# Binder recognition of ribosomal RNA large subunit methyltransferase H

The target was ribosomal RNA large subunit methyltransferase H from Desulfovibrionales, possibly a single domain of the protein.

Target sequence: MRGIKIVLVGRFQKGFFREAFDFYLQRVRKVTQAEVVEVKEVRHRDPDLRMQKEGENILARLGPRDLLLVMDEKGTALGSGSMARELSRWEEDPGCVPCFVVGGAYGLSENVRSRADRLIGLGPMTLPHELAAVVLMEQIYRAQCISRGHPYHH

Its site combined a largely hydrophobic helical surface (F16, F17, A20, F23, Y24, L131, V134, V135, Y141), charged residues (E19, R27, E130, E138, R142) and a loop spanning L122 to P128. The binder was a helical miniprotein of 67 residues.

Starting binder: GPLDLEPAIGLDGNARYVVILREMTRHFFDPSSPAAKEANRILDEAAREDSEAKIAEAVAVLLKAQQ

A model of the two together, with the target as the first chain:
């Protein structure tokens, strides 16, 4: 079993978004090795410098086989079937580990976006990054359900 | 009762987010609280209107109440 990596910026605070994230993560982990990597939030009054430093920290946590999948508003929107097909294809590739990145409160810097192997759209940028992380985990779990023939949306 | 997001798995688009946010609201808030009432009202509108903007509004209400 290969595995996936989920990179989050900042401490994922205790509360209902964290519990919802863990709900899906627990289910994902029943069939896939899933590593959650929390990159430190950078404190700086200039949002662009915060994003750039956070981006450097994200890129420093990547391994040579990590396929960098960046959650971005301008990314390709994937329906549930398309996500299931892409995730299955990535998991079958012995040369890569799918590595999903959710940016911090200010988003992601250009150095992360330009390094991305894929930009994936989850919704508008107005959604807070905590909900984006929950939606990402739900989409990964949904993709696993589709691949295994479990009941899902119709 | 315990958090249960299984009902969202069969849904797509804004319906998925509405179900997720309703269950989170039910789990973390007293149903009579101002935050729960406002979030649920906005989520009813979001579902009826198929509105991404109303989803974002409901999230803002819940985040404010959490802080």
């Amino acid at each position: 079993m290969r595995g996936i990596k989920i990179v989050l910026v900042g401490r994922f605070q205790k509360g209902f978004f964290r519990e919802a994230f863990d709900f899906y993560l627990q289910r994902v982990r029943k069939v896939t090795q899933a590593e959650v990597v929390e990159v430190k939030e950078v404190r700086h009054r200039d949002p662009d410098l915060r994003m750039q430093k956070e981006g450097e920290n994200i890129l420093a946590r990547l391994g040579p086989r990590d396929l960098l999948l960046v959650m971005d508003e301008k990314g390709t929107a994937l329906g549930s079937g398309s996500m299931a097909r892409e995730l299955s294809r990535w998991e079958e590739d012995p040369g890569c580990v799918p590595c999903f990145v959710v940016g911090g409160a200010y988003g992601l810097s250009e150095n992360v976006r330009s390094r991305a192997d894929r930009l994936i759209g989850l919704g508008p940028m107005t959604l807070p990054h905590e909900l984006a992380a929950v939606v990402l985990m739900e989409q990964i779990y949904r993709a696993q359900c589709i691949s295994r023939g479990h009941p899902y949306h119709h | 009762g315990p958090l249960d997001l299984e009902p969202a798995i069969g849904l797509d688009g804004n319906a998925r987010y509405v179900v997720i946010l309703r269950e989170m609201t039910r789990h973390f808030f007293d149903p009579s609280s101002p935050a729960a009432k406002e979030a649920n009202r906005i989520l009813d509108e979001a579902a009826r209107e198929d509105s991404e903007a109303k989803i974002a509004e409901a999230v803002a209400v819940l985040l404010k109440a959490q802080q």

All structures and effects described here were computed, with each predicted complex scored at its interface, and none was measured. Each variant was built on and compared with the best design so far, called the working design.

## 1. P7A + D12P + F28S

P7A + D12P + F28S was predicted to be harmless and was not kept. Binder positions 7 and 12 had little contact with the target before or after. In helix 2, serine at 28 still touched target F16 but lost the phenylalanine's packing against target E19.

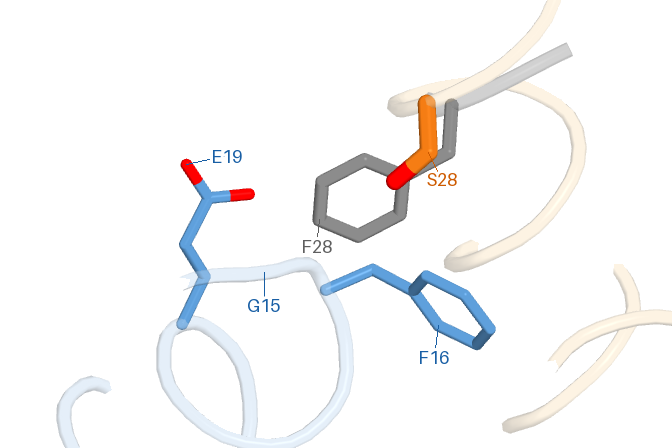
F28S beside target G15, F16 and E19, with the old side chain gray, the new one orange and target residues blue. These views use one predicted model apiece and draw its polar contacts as dashes; the text follows the consensus of the predictions, so the two can differ.

## 2. M24F

M24F left the score essentially unchanged and was set aside. The ring occupied the same patch as the methionine (target F16, F17 and A20), suggesting that either hydrophobic side chain could cover it.

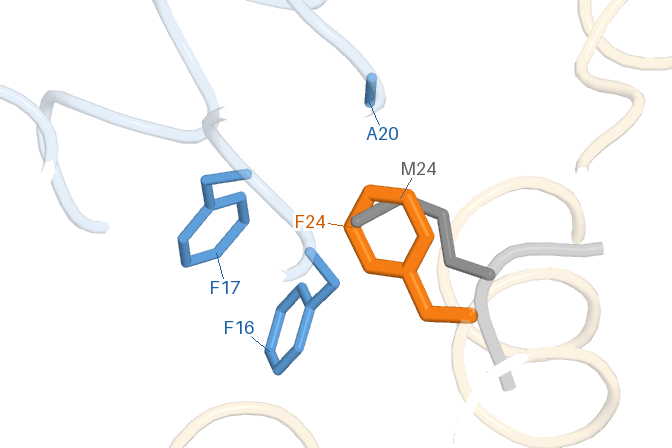
M24F with target F16, F17 and A20.

## 3. F28L + L63Y

F28L + L63Y was neutral by the score and was not adopted. Leucine at 28 retained target F16 but not E19. In helix 4, tyrosine at 63 preserved the packing on target F17 and added a hydrogen bond to target E130, while binder L5 lost its backbone bond to target Y24.

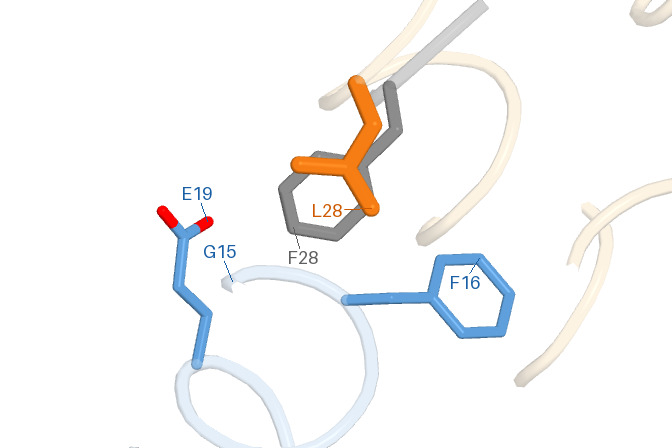
F28L with target G15, F16 and E19.

## 4. D12P + I20F

D12P + I20F made no appreciable difference to the score and was dropped. The larger side chain at 20 reached target L131 and V134, but binder L3 and L5 lost packing on target E19, A20 and F23. Gain and loss may have cancelled.

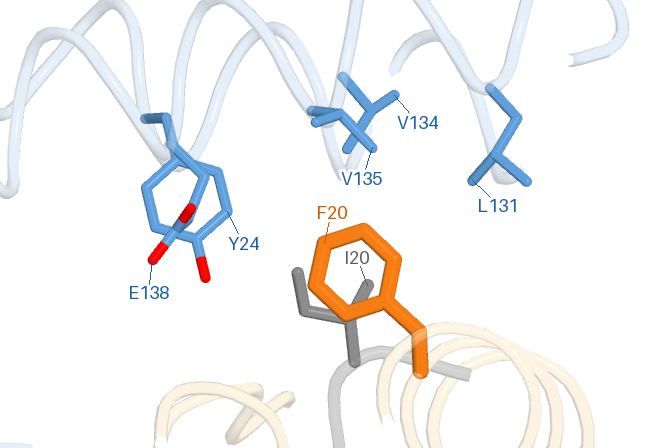
I20F with target Y24, L131, V134, V135 and E138.

## 5. Y17E

Y17E was predicted to be harmful and was rejected. From helix 2, the tyrosine had packed on target V135 and hydrogen-bonded to the backbone of target L122. The variant had no reliable pose, plausibly because a shorter, charged side chain could not fill this hydrophobic space.

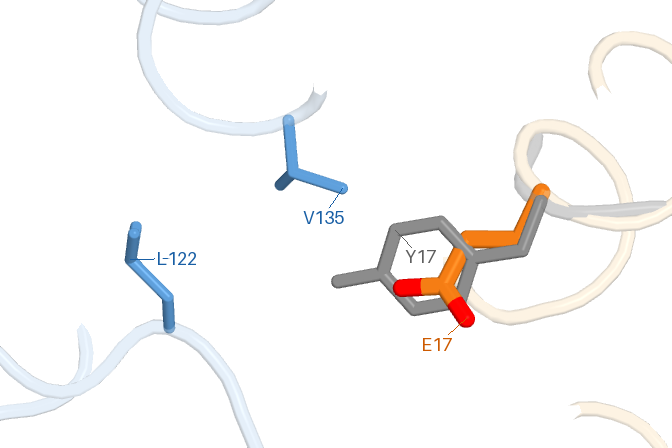
Y17E, laid onto the earlier design's pose, with target L122 and V135.

## 6. D12N

D12N was predicted to be harmless and was not retained. The loop aspartate had only grazed target S80 and R142, and asparagine made no stable contact, so the charge appeared dispensable.

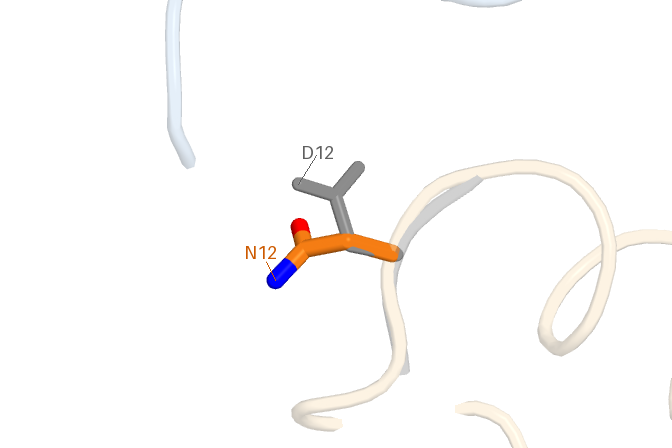
D12N, with the old binder laid onto the new pose and no target residue near enough to draw.

## 7. E52I

E52I scored level with the working design, which stayed in place. The helix 4 glutamate had scarcely reached target P124, whereas isoleucine packed on target M125 and L127. Added hydrophobic contact alone brought no advantage here.

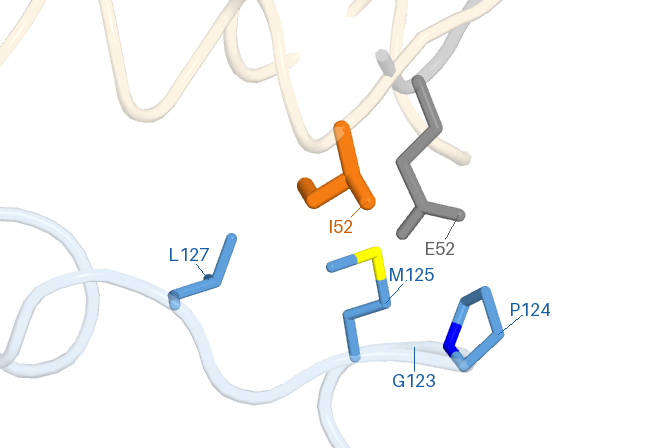
E52I with target G123, P124, M125 and L127.

## 8. G10R + A56N

G10R + A56N was superior by the score and became the working design. Arginine at 10 only brushed target H154. In helix 4, where alanine had made no lasting contact, N56 hydrogen-bonded to the backbone of target T126 and packed on P128. Binder E6 also gained packing and a hydrogen bond with target Y141. An amide suits exposed loop backbone, making N56 a plausible contributor, but neither mutation was tested alone.

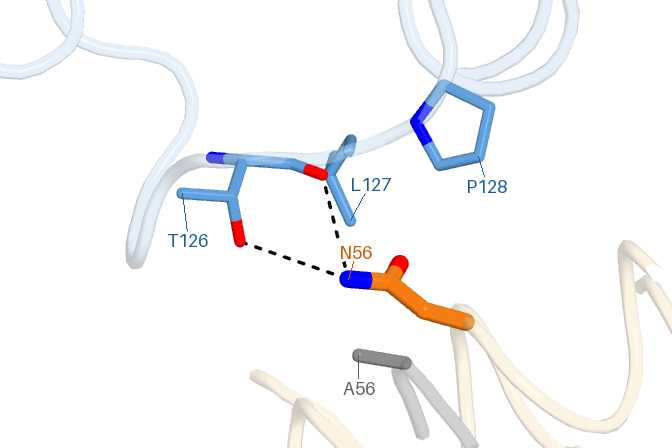
A56N with target T126, L127 and P128.

## 9. D4E

D4E was predicted to be helpful and was carried forward. The loop aspartate had only skimmed target F23. Glutamate packed on that ring, formed a salt bridge with target R27 and hydrogen-bonded to target Y141, probably thanks to its extra methylene. The pose shifted, and binder L3 took over from L5 in contacting target A20 and Y24.

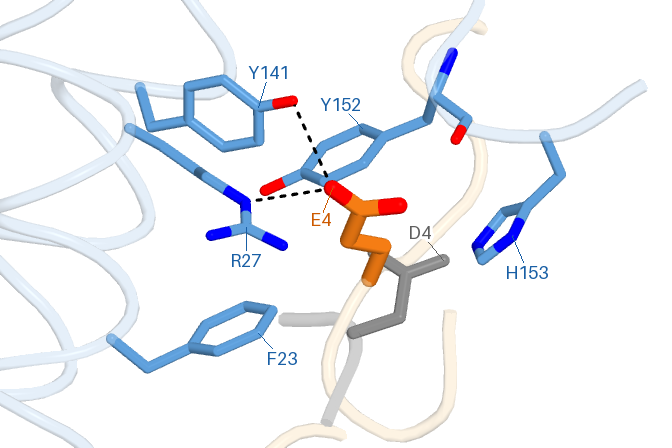
D4E, with the old binder laid onto the new pose, beside target F23, R27, Y141, Y152 and H153.

## 10. I9V + F28H + E52L

By the score, I9V + F28H + E52L was far inferior, and it was discarded. Valine in helix 1 lost the backbone hydrogen bond that I9 had made to target R142. Histidine at 28 hydrogen-bonded to target E19, while leucine at 52 exchanged target P124 and a hydrogen bond to T126 for packing on M125. The binder moved, and its E4 lost the salt bridge to target R27. No single cause could be assigned.

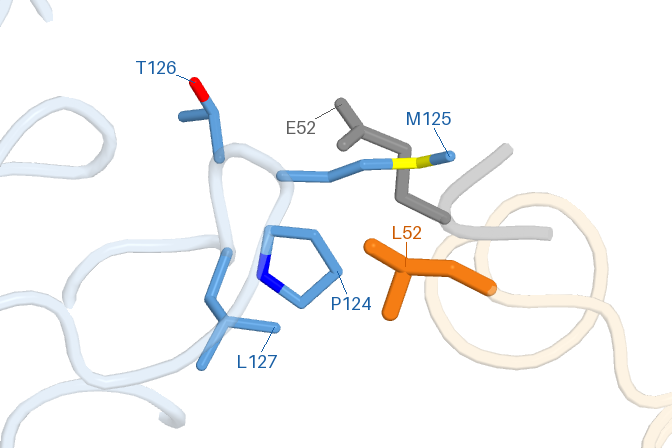
E52L with target P124, M125, T126 and L127.

## 11. R16W + F28M + E52L

R16W + F28M + E52L was predicted to be very harmful and was rejected. In the working design, R16 of helix 2 hydrogen-bonded to target Q139 and the backbones of target L78 and L122. The variant could not be placed with confidence. A rigid indole would struggle to reproduce that network, although the other mutations may have contributed.

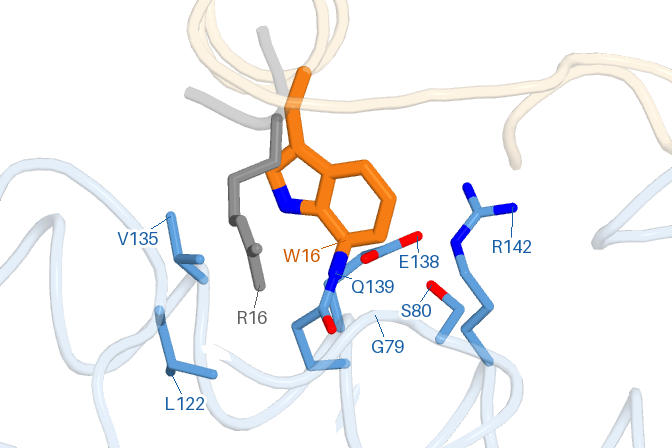
R16W with target G79, S80, L122, V135, E138, Q139 and R142.

## 12. F28H

F28H alone was inferior by the score and was not kept. Histidine preserved the packing on target F16 and E19 and added a hydrogen bond to the latter. Farther away, binder L3 lost its hold on target A20, F23 and Y24. The local contacts did not explain the decline.

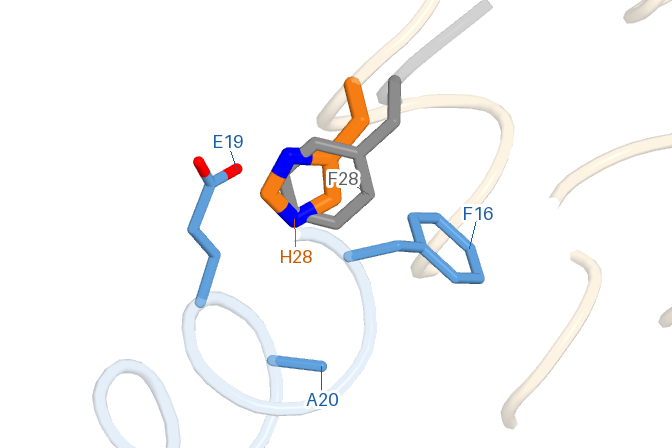
F28H with target F16, E19 and A20.

## 13. E4N + F28H + E52L

E4N + F28H + E52L was far superior by the score and became the working design. Asparagine at 4 gave up the glutamate's bonds to target R27 and Y141, H28 packed only on target F16, and L52 lay against target P124 and L127. The pose shifted, returning binder L5 to target A20 and F23.

Variant 10 had also contained F28H + E52L, so their effect depended on the accompanying residues. The benefit may have come from reseating the binder as a whole.

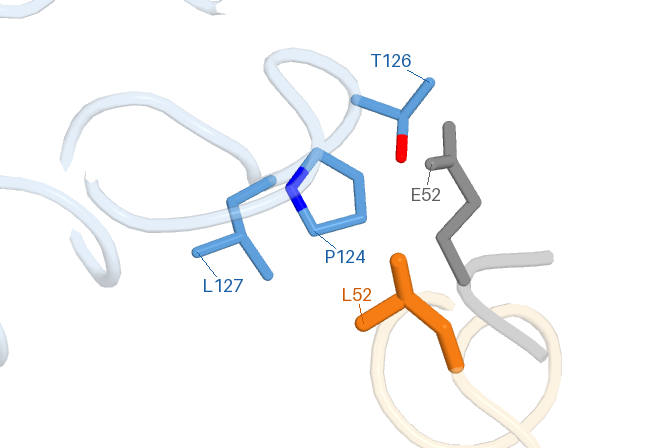
E52L with target P124, T126 and L127.

## 14. E6Q + R16K + V59I

E6Q + R16K + V59I was predicted to be strongly harmful and was discarded. In helix 1, glutamine lost all the contacts of E6, including its salt bridge to target R27. Lysine at 16 packed on target L122 and V135 but lacked arginine's salt bridge to target E138. In helix 4, isoleucine at 59 kept target P128 but lost F17 and L131. Together, these chemically modest changes displaced the binder.

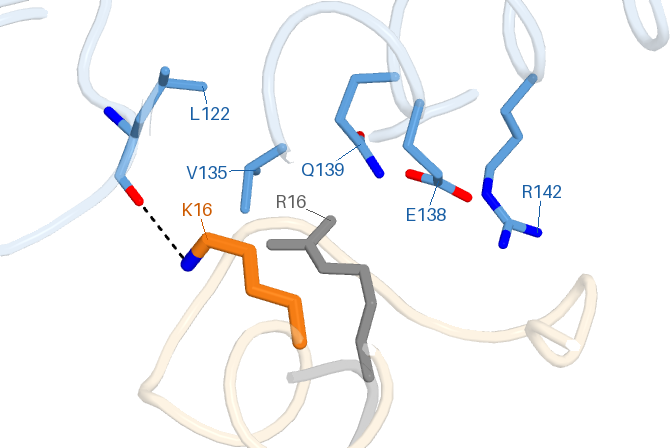
R16K with target L122, V135, E138, Q139 and R142.

## 15. R10G + Y17Q + M24F

R10G + Y17Q + M24F proved far inferior by the score and was rejected. No dependable pose emerged. Binder R10 had packed on target Y152, and Y17 had engaged target L122, L127 and V135. M24F had earlier been tolerated and Y17E had not, so loss of the tyrosine was the likeliest cause, though it was not isolated.

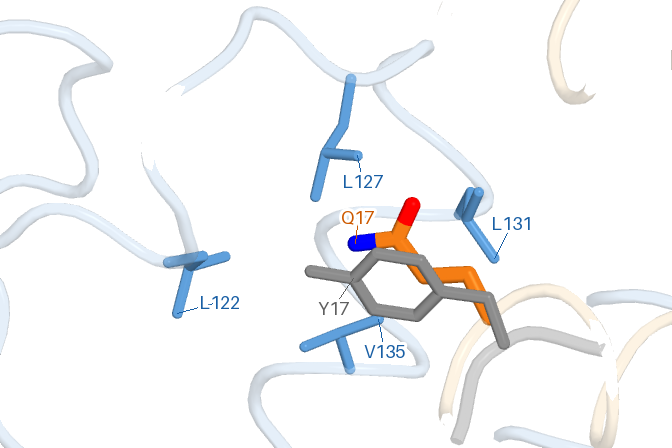
Y17Q with target L122, L127, L131 and V135.

## 16. L5T + Y17V + M24W

The prediction for L5T + Y17V + M24W was very harmful, and the working design stood. Threonine at 5 left target A20, F23 and Y24, and tryptophan at 24 spread across that surface in a shifted pose. Valine at 17 only grazed target L131 and V135 and had no hydroxyl to offer target L122. The broader tryptophan contact evidently did not offset the losses.

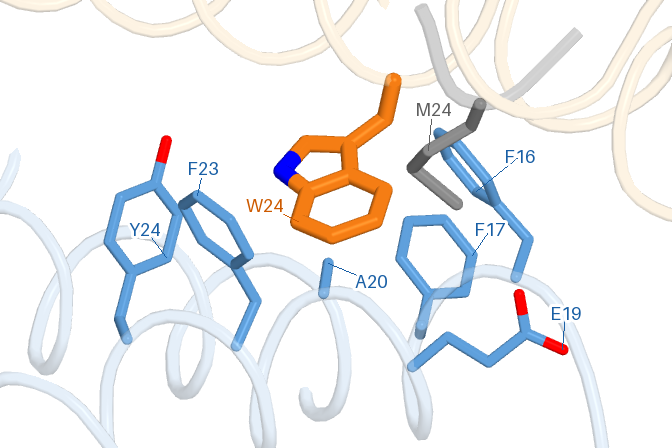
M24W with target F16, F17, E19, A20, F23 and Y24.

## 17. E6D

E6D was predicted to be harmful and was not adopted. Aspartate kept the salt bridge to target R27 and the packing on F23, but lost both packing and a hydrogen bond with target Y141. The position therefore seemed to need length as well as charge.

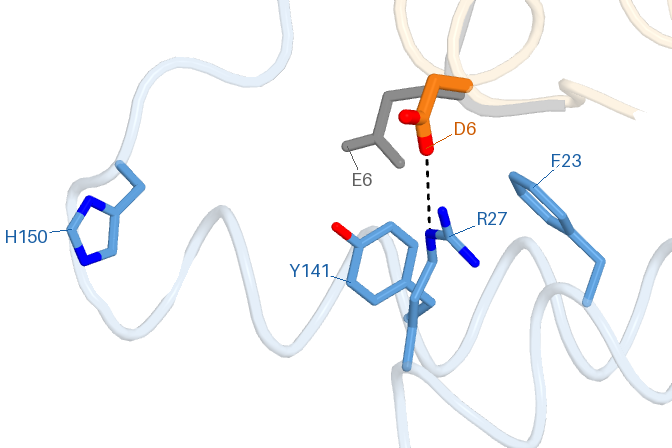
E6D with target F23, R27, Y141 and H150.

## What the predictions favored

The best design was variant 13, which differed from the start by D4N + G10R + F28H + E52L + A56N. It was far superior to the start by the score, with a confidently predicted interface.

Final binder: GPLNLEPAIRLDGNARYVVILREMTRHHFDPSSPAAKEANRILDEAAREDSLAKINEAVAVLLKAQQ

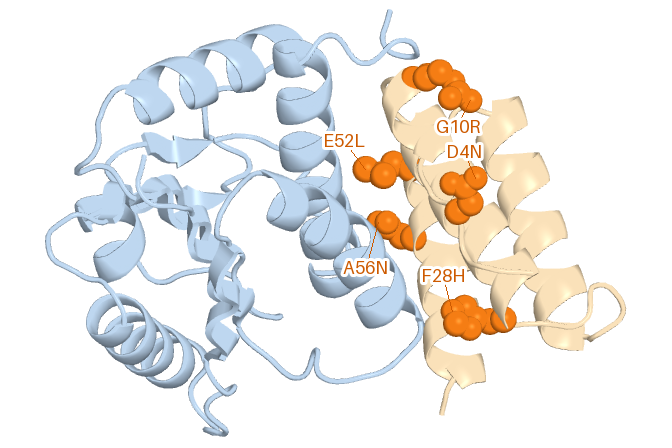
The final complex, with the target pale blue, the binder pale orange and side chains that differ from the start shown as orange spheres.

The predictions favored hydrophobic cover for the target's helices: binder L5 on target A20, F23 and Y24, binder M24 on target F16, F17 and A20, and binder V59 on target F17, P128 and L131. Along the target loop, the favored design placed a leucine at binder position 52 and a backbone-bonding asparagine at 56.

Single mutations gave the clearest support to a tyrosine at binder position 17, reaching the backbone of target L122, and a glutamate at 6, spanning target R27 and Y141. Combined mutations also suggested keeping binder R16 near target E138 and binder I9 against target R142. Binder position 12 was permissive, whereas the preferences at 4 and 28 appeared to depend on context.

The changes to avoid were a smaller residue at binder position 17, a shorter acid at 6 and, less certainly, any replacement of the arginine at 16. Added contacts were no guarantee of a better prediction, especially when existing ones were lost elsewhere.